Biochemist: Which surface of the bacterial flagellar protein FlbD does this nanobody cover?

The target sequence is: MIEVSRLNGKSFVMNCELIRFIESSPDTIITLVGGEKIMVRDSVEEVVQKTIQYRKRLYQEPLDAITAQNGGSRRDG

The starting nanobody is: QVQLQESGGGLVQPGSSLRLSCAASGFTSIPLLEHWVRQAPGKGPEWVSIIDVKTGDTNYATSVKGRFSISRDNPSKTLYLQMNSLRPEDSAVYYCARTSSLYDGGRYYLLFPDYRGQGTQVTVSS

Computed backbone of the complex, before any changes:
């Protein structure tokens, strides 16, 4: 999952494994495997880099949850 | 005609070292991440190590950290895994894989890894 910004500046989280391809025209347009297109403020390079960082985390993992041992009731803000 | 070819495996005793190589040919895509993955009989695939081709940043599974070292020779585009202090639980078929991008027709495609070669067998036996 990666966090990207719509053209209006609002963030959302998307599953980067659903990306079929990315274009610059001049805004970044992400086309998903289902054919849906999403325009984002992120550059093509930023989307690719966020995807790479997500993939790196899949191999490093899972550490942080030890402090949230109690039924997953961690609240940070 | 895209091909990854692993080599350098063998039968060794515990505590030994091996160096695996992965040669790539026929790719038109640009590698972004390169990976070693292993699969022992009766187990699912286990990620071993990754390298970011652009930055050189590396990471390792906890089971191999401190014993294995991933590297890439960028001129020859050859990926390596130096395996030291080998243990019987390291016995597996080792595969290389890549995450890559392809720019074609004005579009960037992200190609996620698969196990493209036949693998190289590492057997650690006392």
């Amino acid at each position: 999952m990666i966090e990207v910004s719509r053209l209006n500046g609002k963030s959302f989280v998307m599953n980067c494994e659903l990306i079929r391809f990315i274009e610059s025209s001049p805004d970044t347009i992400i086309t998903l495997v289902g054919g849906e297109k999403i325009m984002v403020r992120d550059s093509v390079e930023e989307v690719v880099q966020k995807t790479i960082q997500y993939r790196k985390r899949l191999y490093q993992e899972p550490l942080d949850a030890i402090t949230a041992q109690n039924g997953g009731s961690r609240r940070d803000g | 005609q895209v091909q990854l070819q692993e080599s350098g495996g063998g039968l060794v005793q515990p505590g030994s070292s091996l160096r695996l190589s992965c040669a790539a040919s026929g790719f038109t895509s640009i590698p972004l991440l390169e990976h070693w993955v292993r699969q022992a009989p009766g187990k699912g695939p286990e990620w071993v190590s990754i390298i970011d081709v652009k930055t050189g940043d590396t990471n390792y599974a906890t089971s191999v950290k401190g014993r294995f070292s991933i590297s890439r020779d960028n001129p020859s585009k050859t990926l390596y895994l130096q395996m030291n202090s080998l243990r019987p639980e390291d016995s597996a078929v080792y595969y290389c894989a890549r995450t890559s991008s392809l720019y074609d027709g004005g579009r960037y495609y992200l190609l996620f890894p698969d196990y493209r070669g036949q693998g190289t067998q590492v057997t650690v036996s006392s």

Structural biologist: It covers one face of a helix, a neighboring strand and part of a short helical turn. All structures and binding effects here are predictions, not experimental findings. Numbering is sequential along each chain, without an antibody scheme.

Biochemist: Call the best design so far the template. The first mutation is F112Q, in CDR3, where phenylalanine rests against target E17 and R55. Is predicted binding diminished?

Structural biologist: No, predicted binding is about the same, and the template stays. Glutamine hydrogen-bonds to both residues, perhaps offsetting the lost packing, while binder L110 loses contact with target V48.

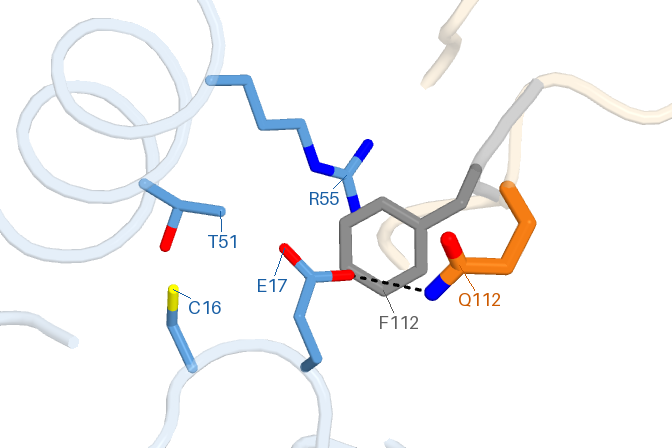
F112Q, with the old side chain gray, the new one orange, and target C16, E17, T51 and R55 blue. Here and below, any dashes link polar atoms that lie close in one sampled model; the text goes by what most predictions agree on, which may be fewer bonds.

Biochemist: D57P removes a CDR2 salt bridge to target K56. Does modelled binding get worse or better?

Structural biologist: Most likely neither, so D57 stays. Proline makes no lasting contact, the binder shifts, and its K54 loses a salt bridge to target E45. Both bridges seem dispensable.

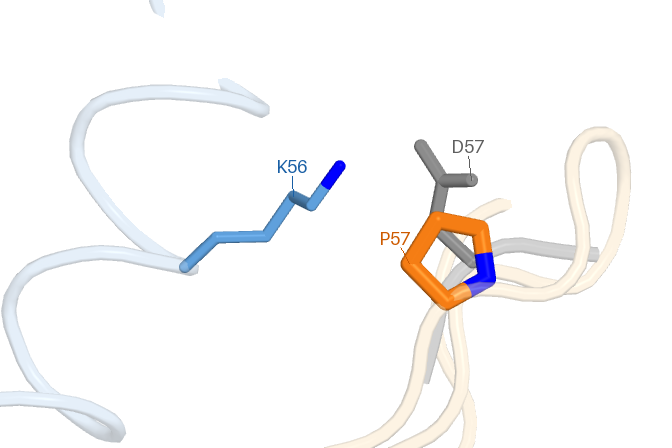
D57P beside target K56.

Biochemist: In CDR3, P113 grazes target R55 and Y59. Would P113L be expected to raise or lower binding?

Structural biologist: Raise it, most likely, and it joins the template. Leucine only brushes target Y59, so the contacts don't explain the gain.

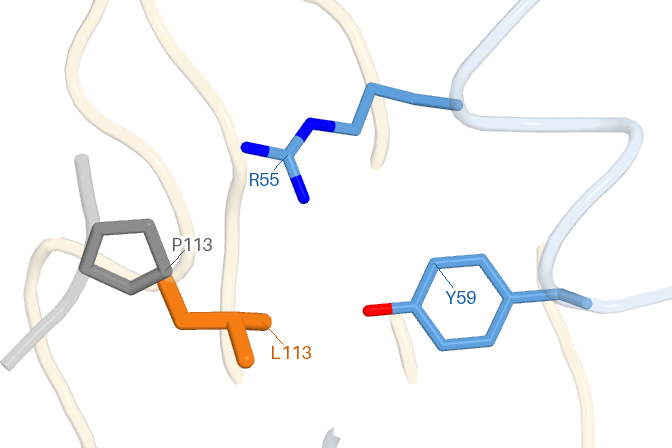
P113L with target R55 and Y59.

Biochemist: R107Y replaces a CDR3 arginine that lies against target F21 and E23 and salt-bridges the latter. Is the prediction a stronger binder, a weaker binder, or no change?

Structural biologist: A far weaker binder is predicted, so R107 stays. The variant cannot be placed reliably on the target. Tyrosine lacks the positive charge, which suggests that pairing with target E23 matters.

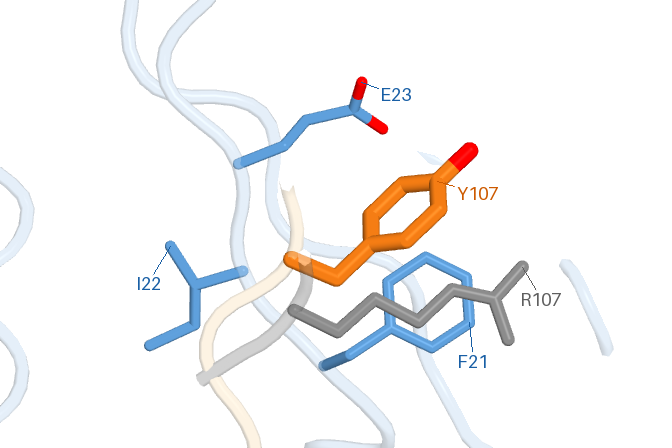
R107Y with target F21, I22 and E23.

Biochemist: S101, also in CDR3, has no lasting target contact. Is S101L expected to diminish binding?

Structural biologist: No, predicted binding is enhanced, and the mutation is carried forward. The binder shifts and leucine settles against target V48, probably burying hydrophobic surface that a small, polar serine cannot.

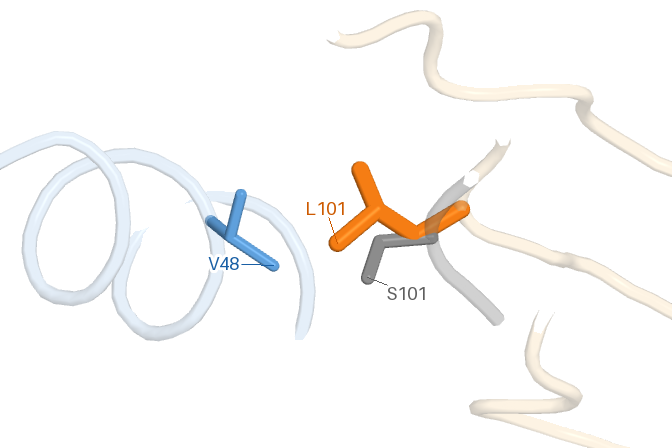
S101L beside target V48.

Biochemist: In CDR2, D52 both packs against and salt-bridges target K56. Is computed binding worse or better with D52S?

Structural biologist: Worse, most likely, so D52 stays. Serine scarcely reaches that lysine. The binder moves, its N59 meeting target Q60 and its L110 leaving target V48. Losing the charge pair is the likely cost.

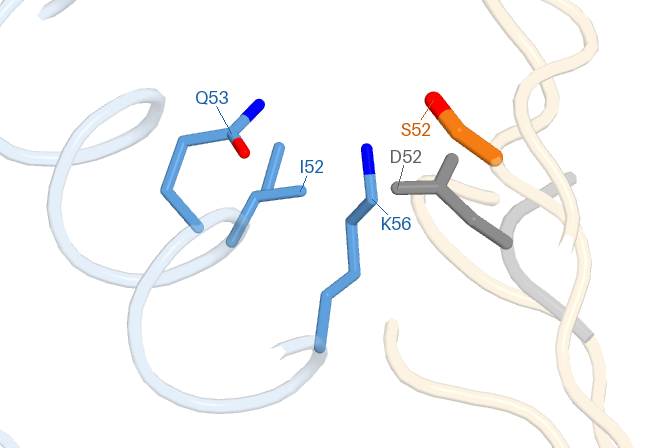
D52S with target I52, Q53 and K56.

Biochemist: This round is L32G+G106D. L32 in CDR1 leans on target I52, and G106 in CDR3 skims target I22 and E23. Would the pair be expected to raise or lower binding?

Structural biologist: Lower it greatly, by prediction, and the template stays. In a shifted pose, G32 hardly meets target I52, and D106 sits near the equally negative target E23. Lost packing or repulsion could be responsible; this round cannot separate them.

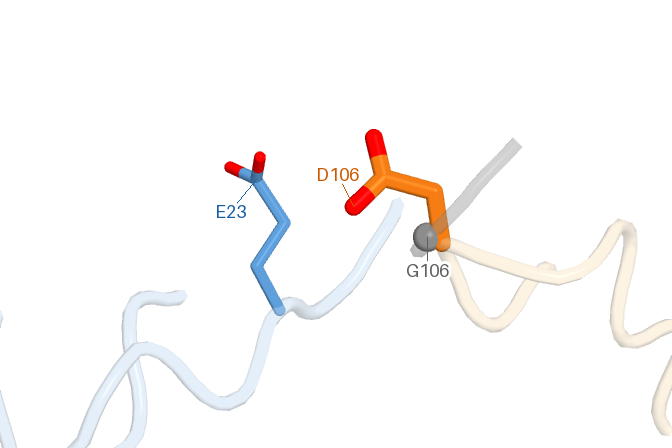
G106D beside target E23.

Biochemist: G105S changes a CDR3 glycine with no regular target partner. Is it predicted to be stronger, weaker, or unchanged?

Structural biologist: No change is predicted, so G105 stays. The pose moves, but serine finds no partner either, which may explain the tolerance.

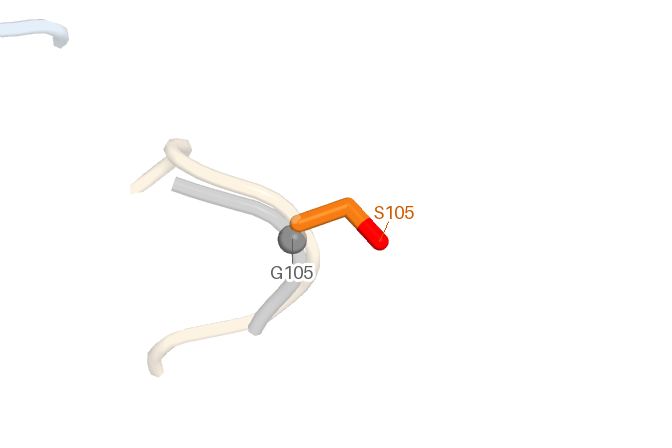
G105S, with no target residue close enough to draw.

Biochemist: Next is N59K+Y108Q. Binder N59, in CDR2, lightly touches target Y59 and Q60. Y108, in CDR3, packs against target I22 and V44 and shares a backbone-to-backbone hydrogen bond with I22. Is modelled binding diminished?

Structural biologist: Yes, predicted binding falls sharply, and neither mutation is kept. No dependable pose emerges. Losing the tyrosine's packing is a plausible cause, although the lysine may contribute.

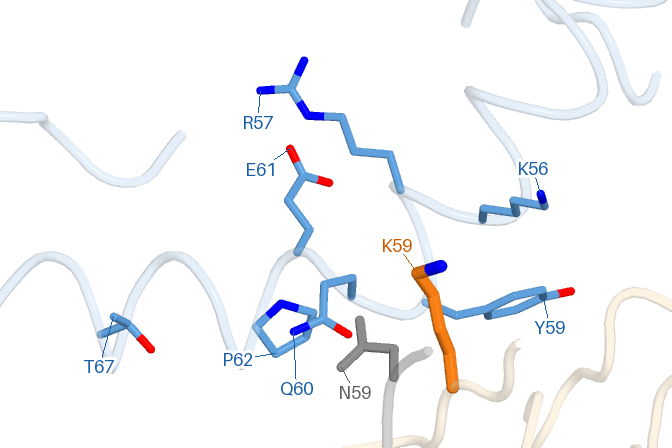
Binder N59K among target residues including K56, Y59, Q60 and E61.

Biochemist: In CDR3, Y109 rests on target F21, while L113 now grazes target R55, R74 and R75. Does predicted binding get worse or better with Y109R+L113Y?

Structural biologist: Far worse, most likely, so the template stays. R109 still meets target F21, and Y113 packs against target R55 and hydrogen-bonds to it and Y59. But the binder shifts, breaking its R107 bridge to target E23 and its L110 contact with target V48. Those losses may outweigh the new bonds, though neither mutation can be blamed alone.

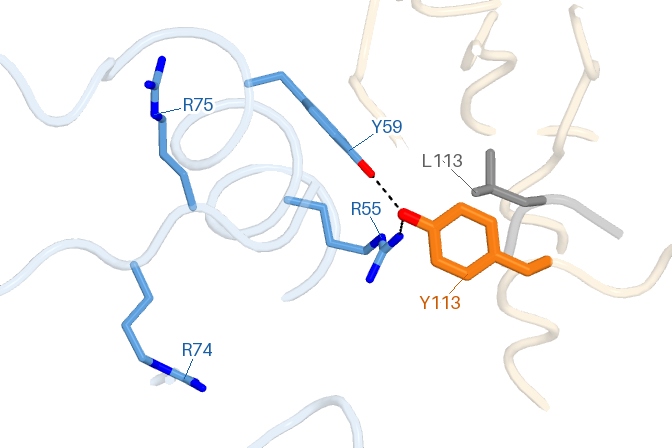
L113Y with target R55, Y59, R74 and R75.

Biochemist: T58 in CDR2 has no lasting contact, and T99 in CDR3 just reaches target I52. Would T58V+T99E be expected to raise or lower binding?

Structural biologist: Raise it, most likely, and both enter the template. The pose adjusts, E99 salt-bridges target R55, and binder F112 regains packing against target E17. V58 makes no steady contact. The new charge pair is a reasonable explanation, but its effect isn't isolated.

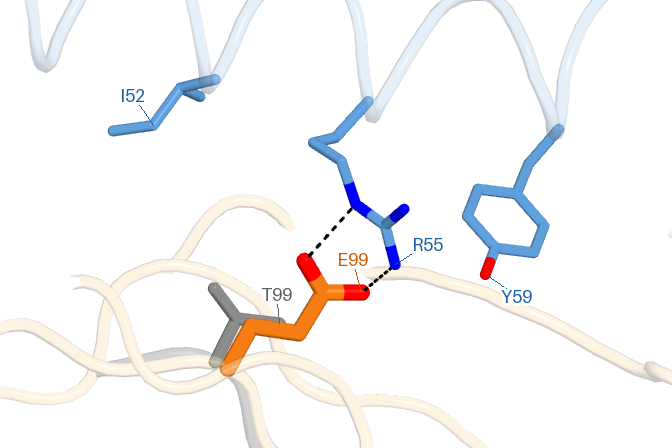
T99E with target I52, R55 and Y59.

Biochemist: Y108G removes the ring lying against target I22 and V44, at the residue whose backbone bonds to I22. Is the variant expected to be stronger, weaker, or unchanged?

Structural biologist: Much weaker in the prediction, with no reliable placement, so Y108 stays. Glycine retains the backbone groups, suggesting that the side chain is needed for packing or for holding the loop against the target strand.

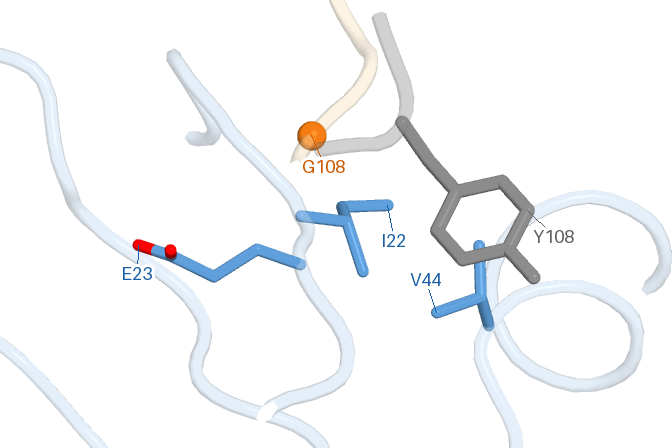
Y108G with target I22, E23 and V44.

Biochemist: E99D shortens the CDR3 side chain paired with target R55. Is computed binding diminished?

Structural biologist: No, it is predicted to stay about level, and E99 remains. The binder shifts and aspartate makes the same bridge, so charge seems more important than length.

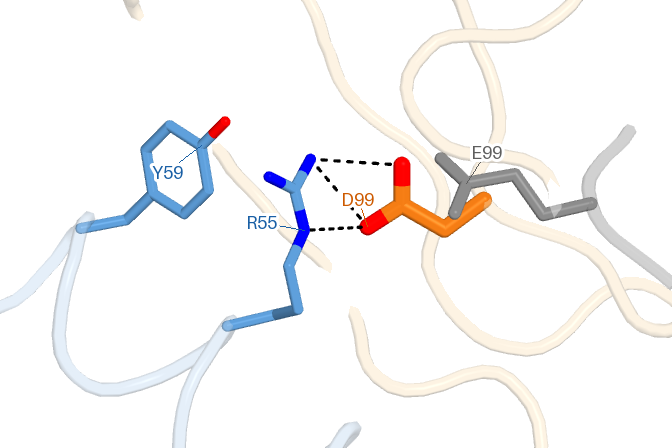
E99D with target R55 and Y59.

Biochemist: F112 now sits against target E17, T51 and R55. Is predicted binding worse or better with F112L?

Structural biologist: Most likely neither, so F112 stays. Leucine keeps the contacts with target E17 and R55 but not T51. As glutamine is also tolerated, an aromatic ring appears unnecessary.

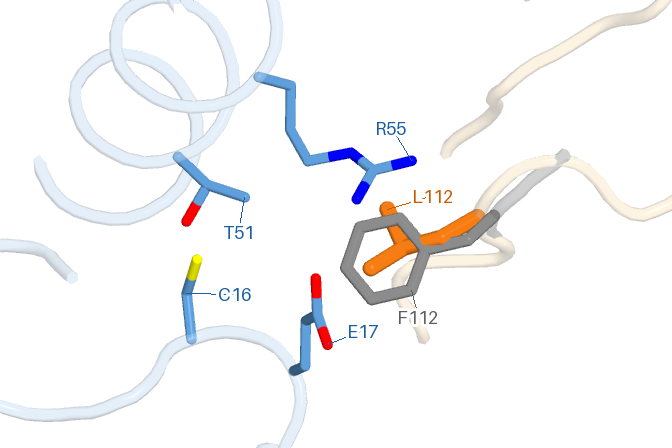
F112L with target C16, E17, T51 and R55.

Biochemist: P31 in CDR1 has no consistent target contact. Would P31Y be expected to raise or lower binding?

Structural biologist: Neither; it is predicted to leave binding about the same, and the template stays. Binder L33 picks up contact with target R55, but the tyrosine finds no steady partner, perhaps explaining why its bulk adds nothing.

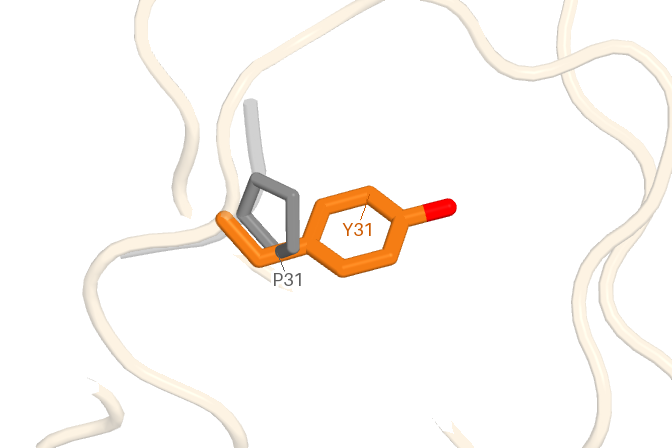
P31Y, with no target residue near enough to show.

Biochemist: H35E replaces a CDR1 histidine nestled against target Y59. Is the prediction stronger, weaker, or no change?

Structural biologist: Weaker, by prediction, so H35 stays. Glutamate keeps the packing and adds a hydrogen bond to that tyrosine, so the contacts alone don't explain the drop. Partly burying a charge may cost more than the bond repays.

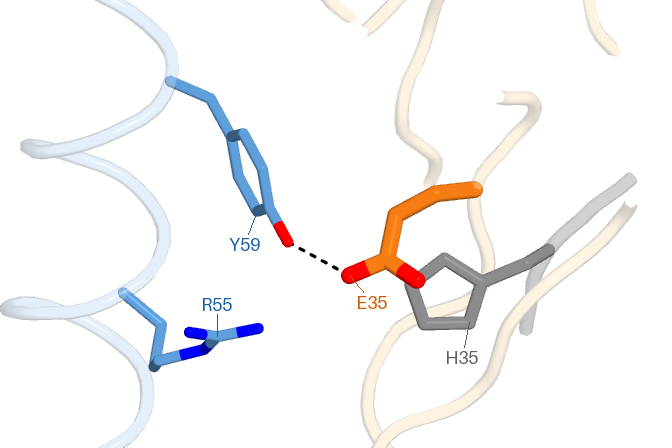
H35E with target R55 and Y59.

Biochemist: Which variant ranks highest overall?

Structural biologist: The one carrying T58V+T99E+S101L+P113L. It is predicted to bind far better than the start, with a confidently modelled interface.

Its sequence is: QVQLQESGGGLVQPGSSLRLSCAASGFTSIPLLEHWVRQAPGKGPEWVSIIDVKTGDVNYATSVKGRFSISRDNPSKTLYLQMNSLRPEDSAVYYCARESLLYDGGRYYLLFLDYRGQGTQVTVSS

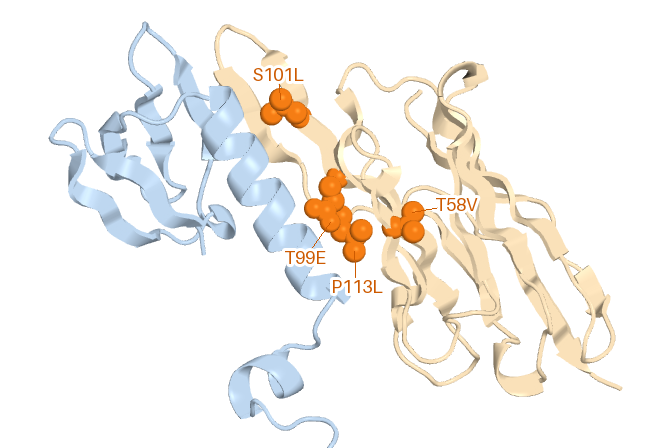
The final complex, with the target pale blue, the binder pale orange, and side chains that differ from the start as orange spheres.

Biochemist: What does this target want from a binder?

Structural biologist: Along the target strand, the predictions favor a positive residue at binder 107 facing E23, and a tyrosine at 108 covering target I22 and V44. Beside them, binder Y109 rests on target F21.

Along the helix, they favor hydrophobic side chains: binder L32, L33, L101 and L110 cover target V48, T51 and I52, while binder H35, W47 and I50 surround target Y59. Acidic residues at binder 52 and 99 complement target K56 and R55, with either acid serving at 99. Leucine is favored over proline at binder 113, for unclear reasons, while 31, 57, 105 and 112 tolerate the substitutions tried.

The predictions argue against removing the charge at binder 52 or 107, stripping the side chain from 108, or putting glutamate at 35. Less certainly, because the evidence comes from paired mutations, they disfavor glycine at binder 32, an acid near target E23, and new hydrogen bonds that come at the expense of existing contacts.